# Mutating a minibinder against a VOC family protein

Target, a VOC family protein: MKIESLDHLVLTVADIERACIFYEAVLGMEHVEADGRHALHFGTQKINLHQKDHTFEPKARHPAPGSADLCFLTAVPMPDVLTHLARCDVPLVEGPVGRSGATGPLLSVYVRDHDENLIEISNLVR

Starting binder, 91 residues: MSEKEIIREAAEKTYQEMLELAKEFKKTGSEELEEGFDERLDIAVPILEAASFVDKELHKEYMNKFQKVLKLFVKLVKKYEKLYAKLNGLQ

Computed backbone of the complex, before any changes:
Amino acid sequence: MKIESLDHLVLTVADIERACIFYEAVLGMEHVEADGRHALHFGTQKINLHQKDHTFEPKARHPAPGSADLCFLTAVPMPDVLTHLARCDVPLVEGPVGRSGATGPLLSVYVRDHDENLIEISNLVR
Amino acid sequence: MSEKEIIREAAEKTYQEMLELAKEFKKTGSEELEEGFDERLDIAVPILEAASFVDKELHKEYMNKFQKVLKLFVKLVKKYEKLYAKLNGLQ
Repeated sequence: MKIESLDHLVLTVADIERACIFYEAVLGMEHVEADGRHALHFGTQKINLHQKDHTFEPKARHPAPGSADLCFLTAVPMPDVLTHLARCDVPLVEGPVGRSGATGPLLSVYVRDHDENLIEISNLVR
Repeated sequence: MSEKEIIREAAEKTYQEMLELAKEFKKTGSEELEEGFDERLDIAVPILEAASFVDKELHKEYMNKFQKVLKLFVKLVKKYEKLYAKLNGLQ
């Protein structure tokens, strides 16, 4: 048995429209809506969104807004990331700071989305 | 000088230069001053990375200082962008 990759994850959110605004405007993801389902696409992955009061089965045992801690990679240089976050009025939780990533060292900043999920935005350090 | 003291000196110098550039940019909106601020931000990022490996309190202190001056500067840039858009809309 060998898992190759993460295809998608589910975020339970208090407000789908606000989540889409954050992930589209701040992180540059693409919102796709079909058959009453909402997804955010990026790279070769997606995030499926479930509204807190209207989740779909099967689901996590405790689907709760604000329970996620996620790290996203970007090729956008960190100075440009910081300027973009400032333009979006998104305060930093921490960073720029060195971290260990799955494939090597990272240069990271941390922010919060509207549900208080922790979002790490990282450059791979060469 | 210790590694911590070297990083602190570089961080403080860079922070003060960014403050002065923001102050002068407020007066004129000069593209040269915006470029100068961006050059200092390019310097501030590796300083913060270095601080993160040396001293958590030093890193936190200057993370807050650099974020504050960057937020101030971006607010000033937005004001000038709105002013130029309004003037162009009057023509």

The site combined a target helix (M78 to R87), a loop (through P96) and strand residues V97, G98 and L107. Binder helix 2 lay across the start of the target helix and the strands, while helix 3 followed the loop and the rest of that helix.

All structures and binding effects here were computed, not measured. Each variant was built on and compared with the template, meaning the best design so far.

## The target helix and the loop-to-strand junction

In terms of predicted binding, L41F was a large step backward. Binder L41 had rested on target P79. Phenylalanine also reached target L82, but binder Q67 lost its hydrogen bond to the target L92 backbone, suggesting that the ring disturbed the fit.

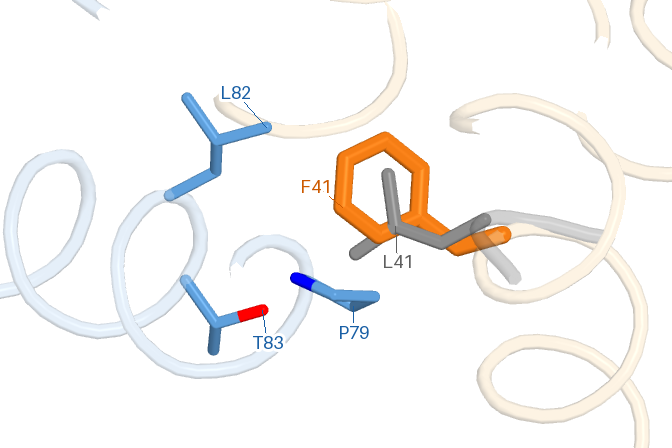
L41F near target P79, L82 and T83, with the old side chain gray, the new one orange and target residues blue. Dashes in these pictures mark polar contacts in a single prediction; the description keeps to bonds found in a majority of the models.

The takeaway for H59F was that modelled binding deteriorated sharply. Binder H59 had hydrogen-bonded to the target P96 backbone. Phenylalanine lay against target E94, G95 and V97 but could not make that bond, and binder S52 and F53 let go of target G98.

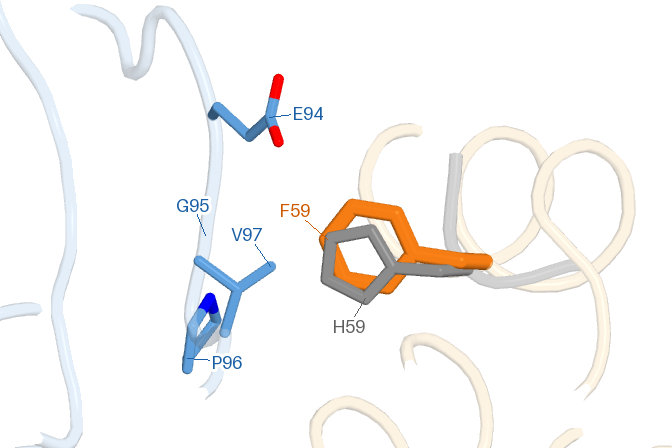
H59F beside target E94, G95, P96 and V97.

Carrying L70Q, the binder was predicted to be far weaker than the template. Leucine had covered target L82 and A86, a nonpolar patch that probably suited an amide poorly. The variant could not be placed reliably on the target.

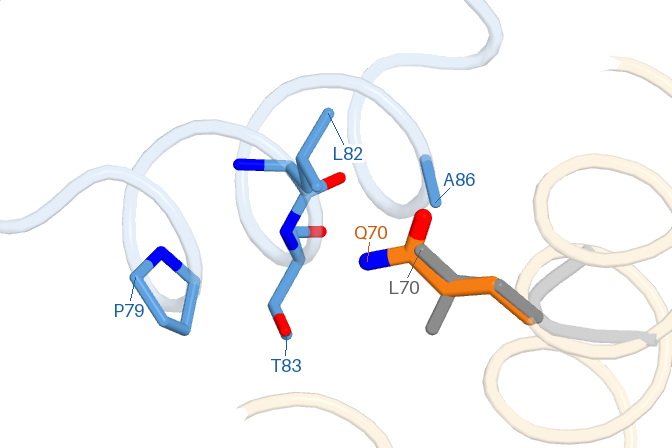
L70Q laid onto the template's pose, with target P79, L82, T83 and A86.

Against the template, H59I lost heavily on computed affinity. Isoleucine only grazed target P96 and V97, and the contacts with target G98 disappeared again. Like phenylalanine, it had no polar group to offer the target P96 backbone.

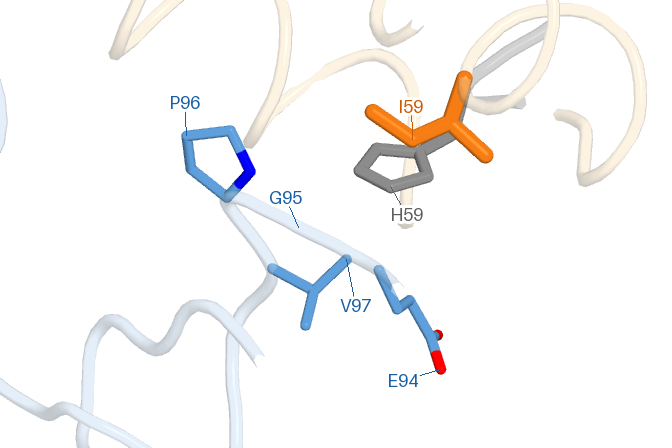
H59I with target E94, G95, P96 and V97.

For predicted binding, S52R was a major setback. Serine had sat against target V97 and hydrogen-bonded to the G98 backbone. Arginine may have been too long for so close an approach, though there was no dependable pose to confirm it.

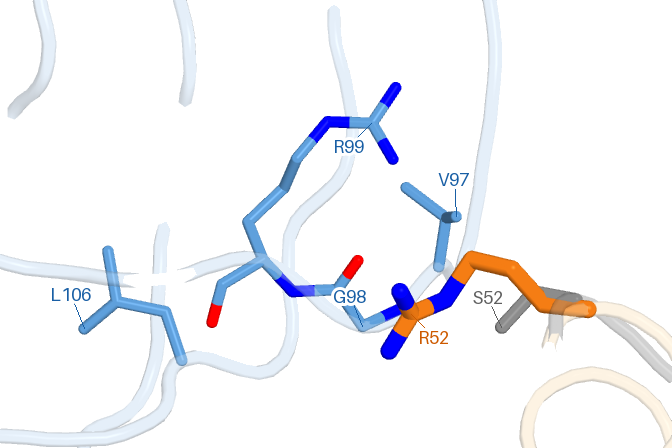
S52R laid onto the template's pose, with target V97, G98, R99 and L106.

With K60R, modelled binding improved, and this variant became the template. Neither lysine nor arginine held a steady target contact, and binder S52 and F53 lost theirs with target G98, so the contacts did not explain the gain.

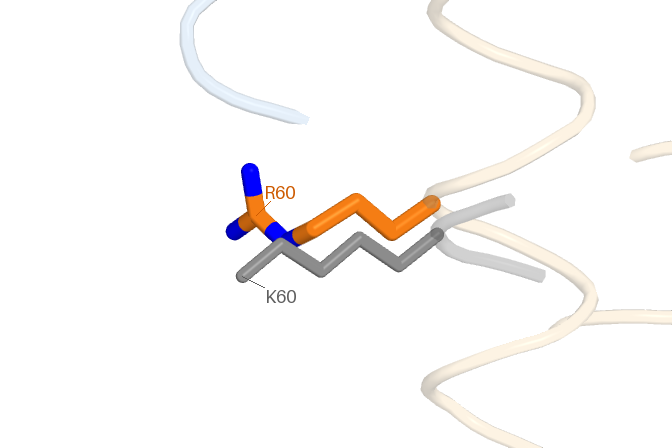
K60R, with no target residue close enough to draw.

Carrying L41Y, the binder was expected to be much weaker than the new template. Leucine's contact with target P79 gave way to an uncertain binding pose. Both aromatic replacements had fared badly, which suggested limited room for a ring.

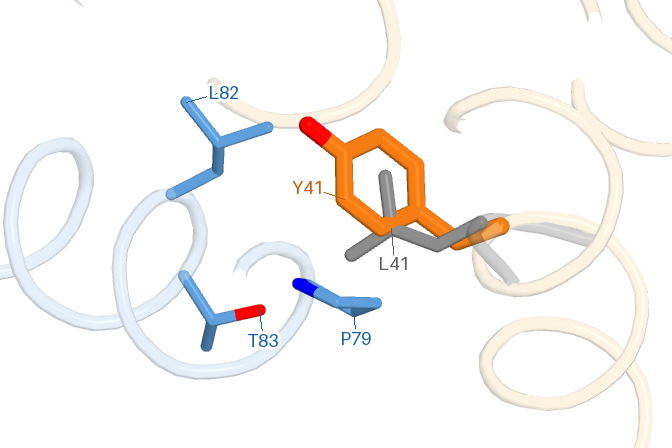
L41Y near target P79, L82 and T83.

Against the template, H59N won on predicted affinity and was carried forward. Asparagine kept the bond to the target P96 backbone while giving up histidine's packing against G95 and V97, and binder S52 and F53 regained target G98. The hydrogen bond apparently mattered more here than bulk.

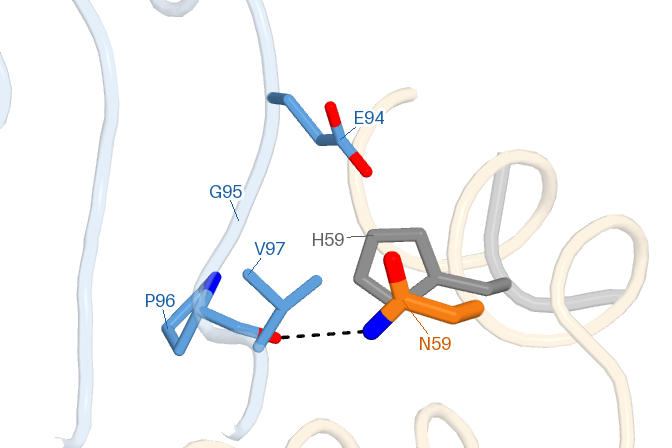
H59N beside target E94, G95, P96 and V97.

## Binder helix 3 along the target loop and helix

In terms of computed binding, Q67L was a big step down from the H59N/K60R template. Leucine still touched target L92 but could not replace glutamine's hydrogen bond to its backbone. A bond that binder R60 had by then formed with the target V93 backbone also went.

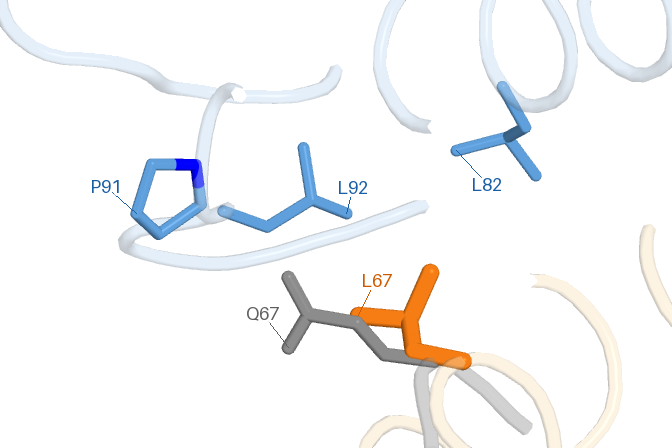
Q67L with target L82, P91 and L92.

The takeaway for V74Y was that predicted binding held steady, so valine stayed. Valine had contacted target A86 and R87, whereas tyrosine contacted T83 and R87, and binder R60 lost its backbone bond. This position seemed to have room for a ring without benefiting from one.

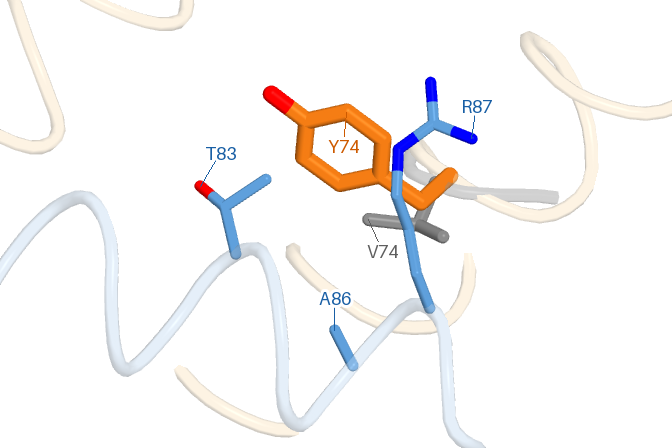
V74Y beside target T83, A86 and R87.

Carrying N59T, the binder was modelled as far weaker. Threonine lost the bond to target P96 and merely brushed V97, while binder R60 and M63 lost loop contacts. Polarity alone seemed insufficient, perhaps because the shorter side chain could not reach the backbone.

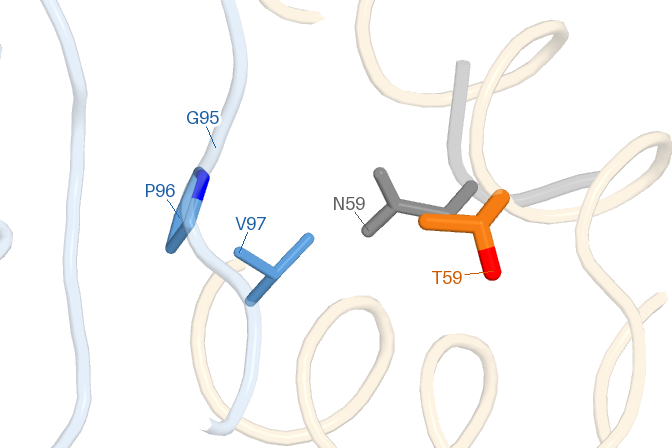
N59T near target G95, P96 and V97.

Against the template, Q67Y won by a wide margin on predicted affinity and was kept. Glutamine had bonded to the target L92 backbone. Tyrosine instead bonded to the backbones of target L85, A86 and V90, and nestled against L85, A86 and L92. Its rigid ring plausibly delivered the hydroxyl to backbone groups left exposed where the target helix ended. Binder L70 also gained target T83, and binder K71 traded a salt bridge with target D89 for contact with A86.

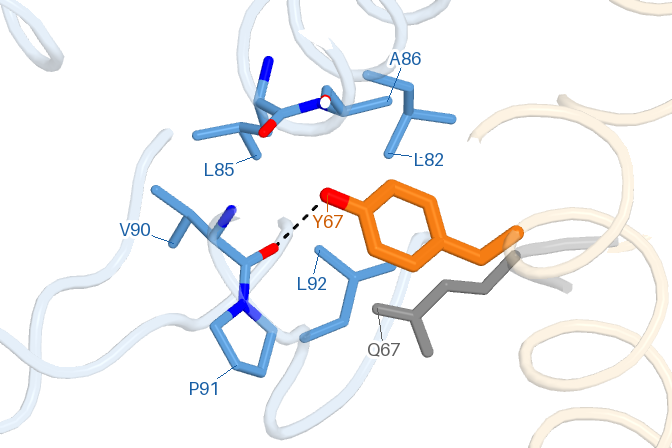
Q67Y among target L82, L85, A86, V90, P91 and L92.

In terms of modelled binding, the reversion R60K was neither a gain nor a loss, and arginine stayed. Lysine dropped the bond to the target V93 backbone, which therefore looked dispensable in this template, despite arginine's earlier advantage.

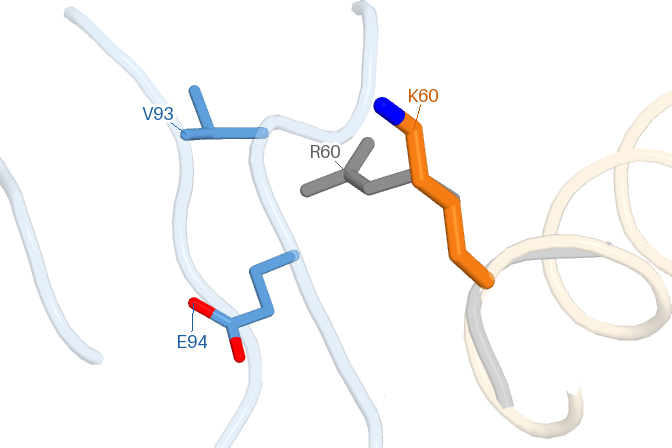
R60K near target V93 and E94.

## Around target R87 and back along helix 3

With V77P, predicted binding deteriorated. Proline pressed against target R87, which valine had only skimmed, and binder K75 and Y84 also reached that arginine. However, binder K78 and E81 lost their hold on it. Proline lacks the backbone NH that a helix needs, so it probably distorted this stretch.

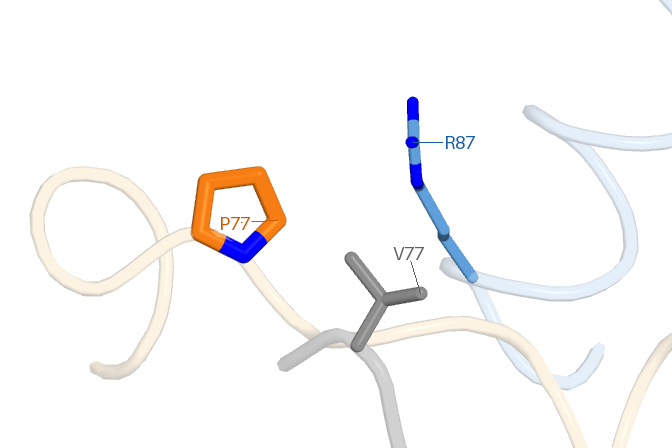
V77P at target R87, with the old binder laid onto the new pose.

Carrying M63S, the binder was expected to bind no differently, and methionine was retained. Methionine had spread over target L92, E94 and G95, whereas serine hydrogen-bonded to the G95 backbone. The new bond may have offset the lost packing.

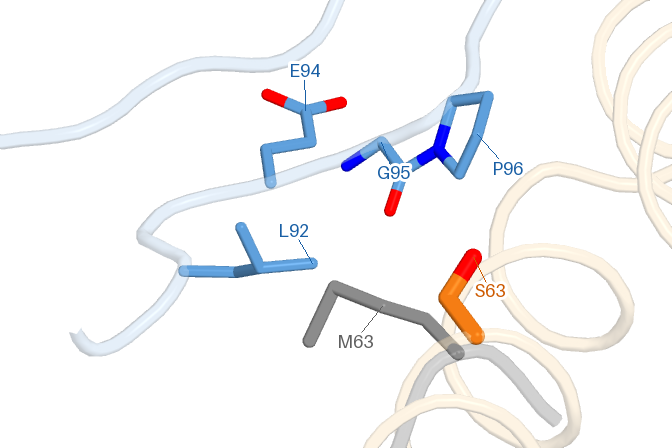
M63S with target L92, E94, G95 and P96.

Against the template, K78R tied on computed affinity and was not adopted. Lysine had leaned on target R87 and bonded to its backbone, while arginine made no lasting contact. Those interactions apparently contributed little.

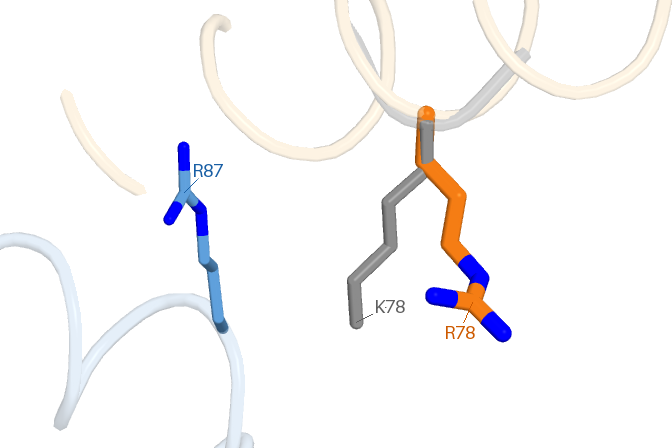
K78R near target R87.

For predicted binding, L70Q was a step backward on this template too, though a smaller one than before. Glutamine kept leucine's contacts with target L82 and A86, and turned the T83 contact into a hydrogen bond. That bond probably did not repay the cost of putting an amide on a nonpolar surface.

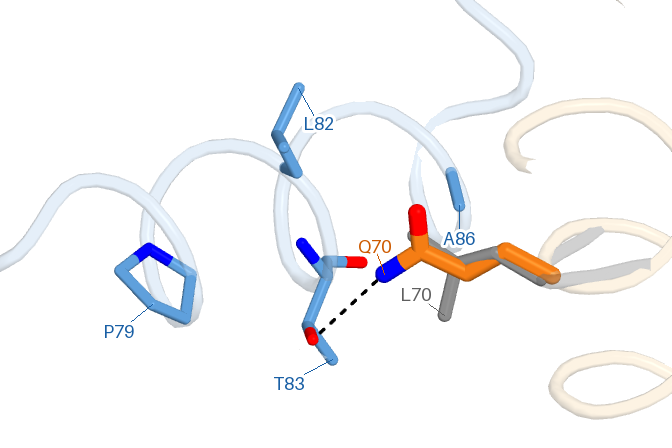
L70Q beside target P79, L82, T83 and A86.

The takeaway for E81Y was that modelled binding held steady, leaving the template unchanged. Tyrosine found no stable contact to replace glutamate's salt bridge with target R87, and binder K78 also lost its contacts there. Exposed salt bridges often add little because water competes for both charges.

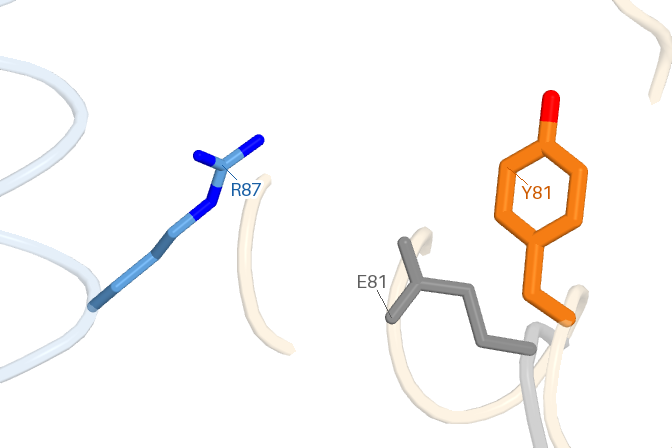
E81Y near target R87.

## What the target surface wants

The best design was H59N/K60R/Q67Y, predicted to bind far better than the starting binder, with a confidently modelled interface.

Its sequence: MSEKEIIREAAEKTYQEMLELAKEFKKTGSEELEEGFDERLDIAVPILEAASFVDKELNREYMNKFYKVLKLFVKLVKKYEKLYAKLNGLQ

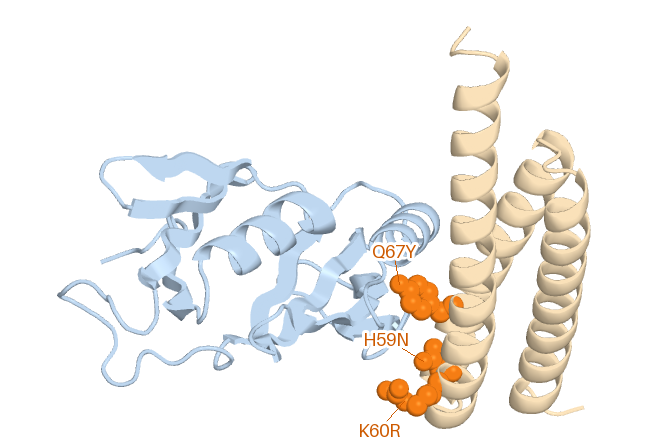
The final complex, with the target pale blue, the binder pale orange and side chains that differ from the start as orange spheres.

The predictions favored side chains that hydrogen-bonded to the target's exposed backbone, above all at binder positions 59 and 67. Asparagine at 59 reached target P96, and tyrosine at 67 combined packing with bonds at the end of the target helix. Leucine was preferred at binder 41 and 70, facing that helix, and serine at 52 beside the strand, although few alternatives were tried. Arginine at binder 60 helped early but later proved interchangeable with lysine, and binder positions 63, 74, 78 and 81 each tolerated the one replacement tested.

On the binder, the predictions argued against aromatic rings at 41, arginine at 52, glutamine at 70, proline within the helix at 77, and side chains at 59 or 67 that could not bond to the target backbone.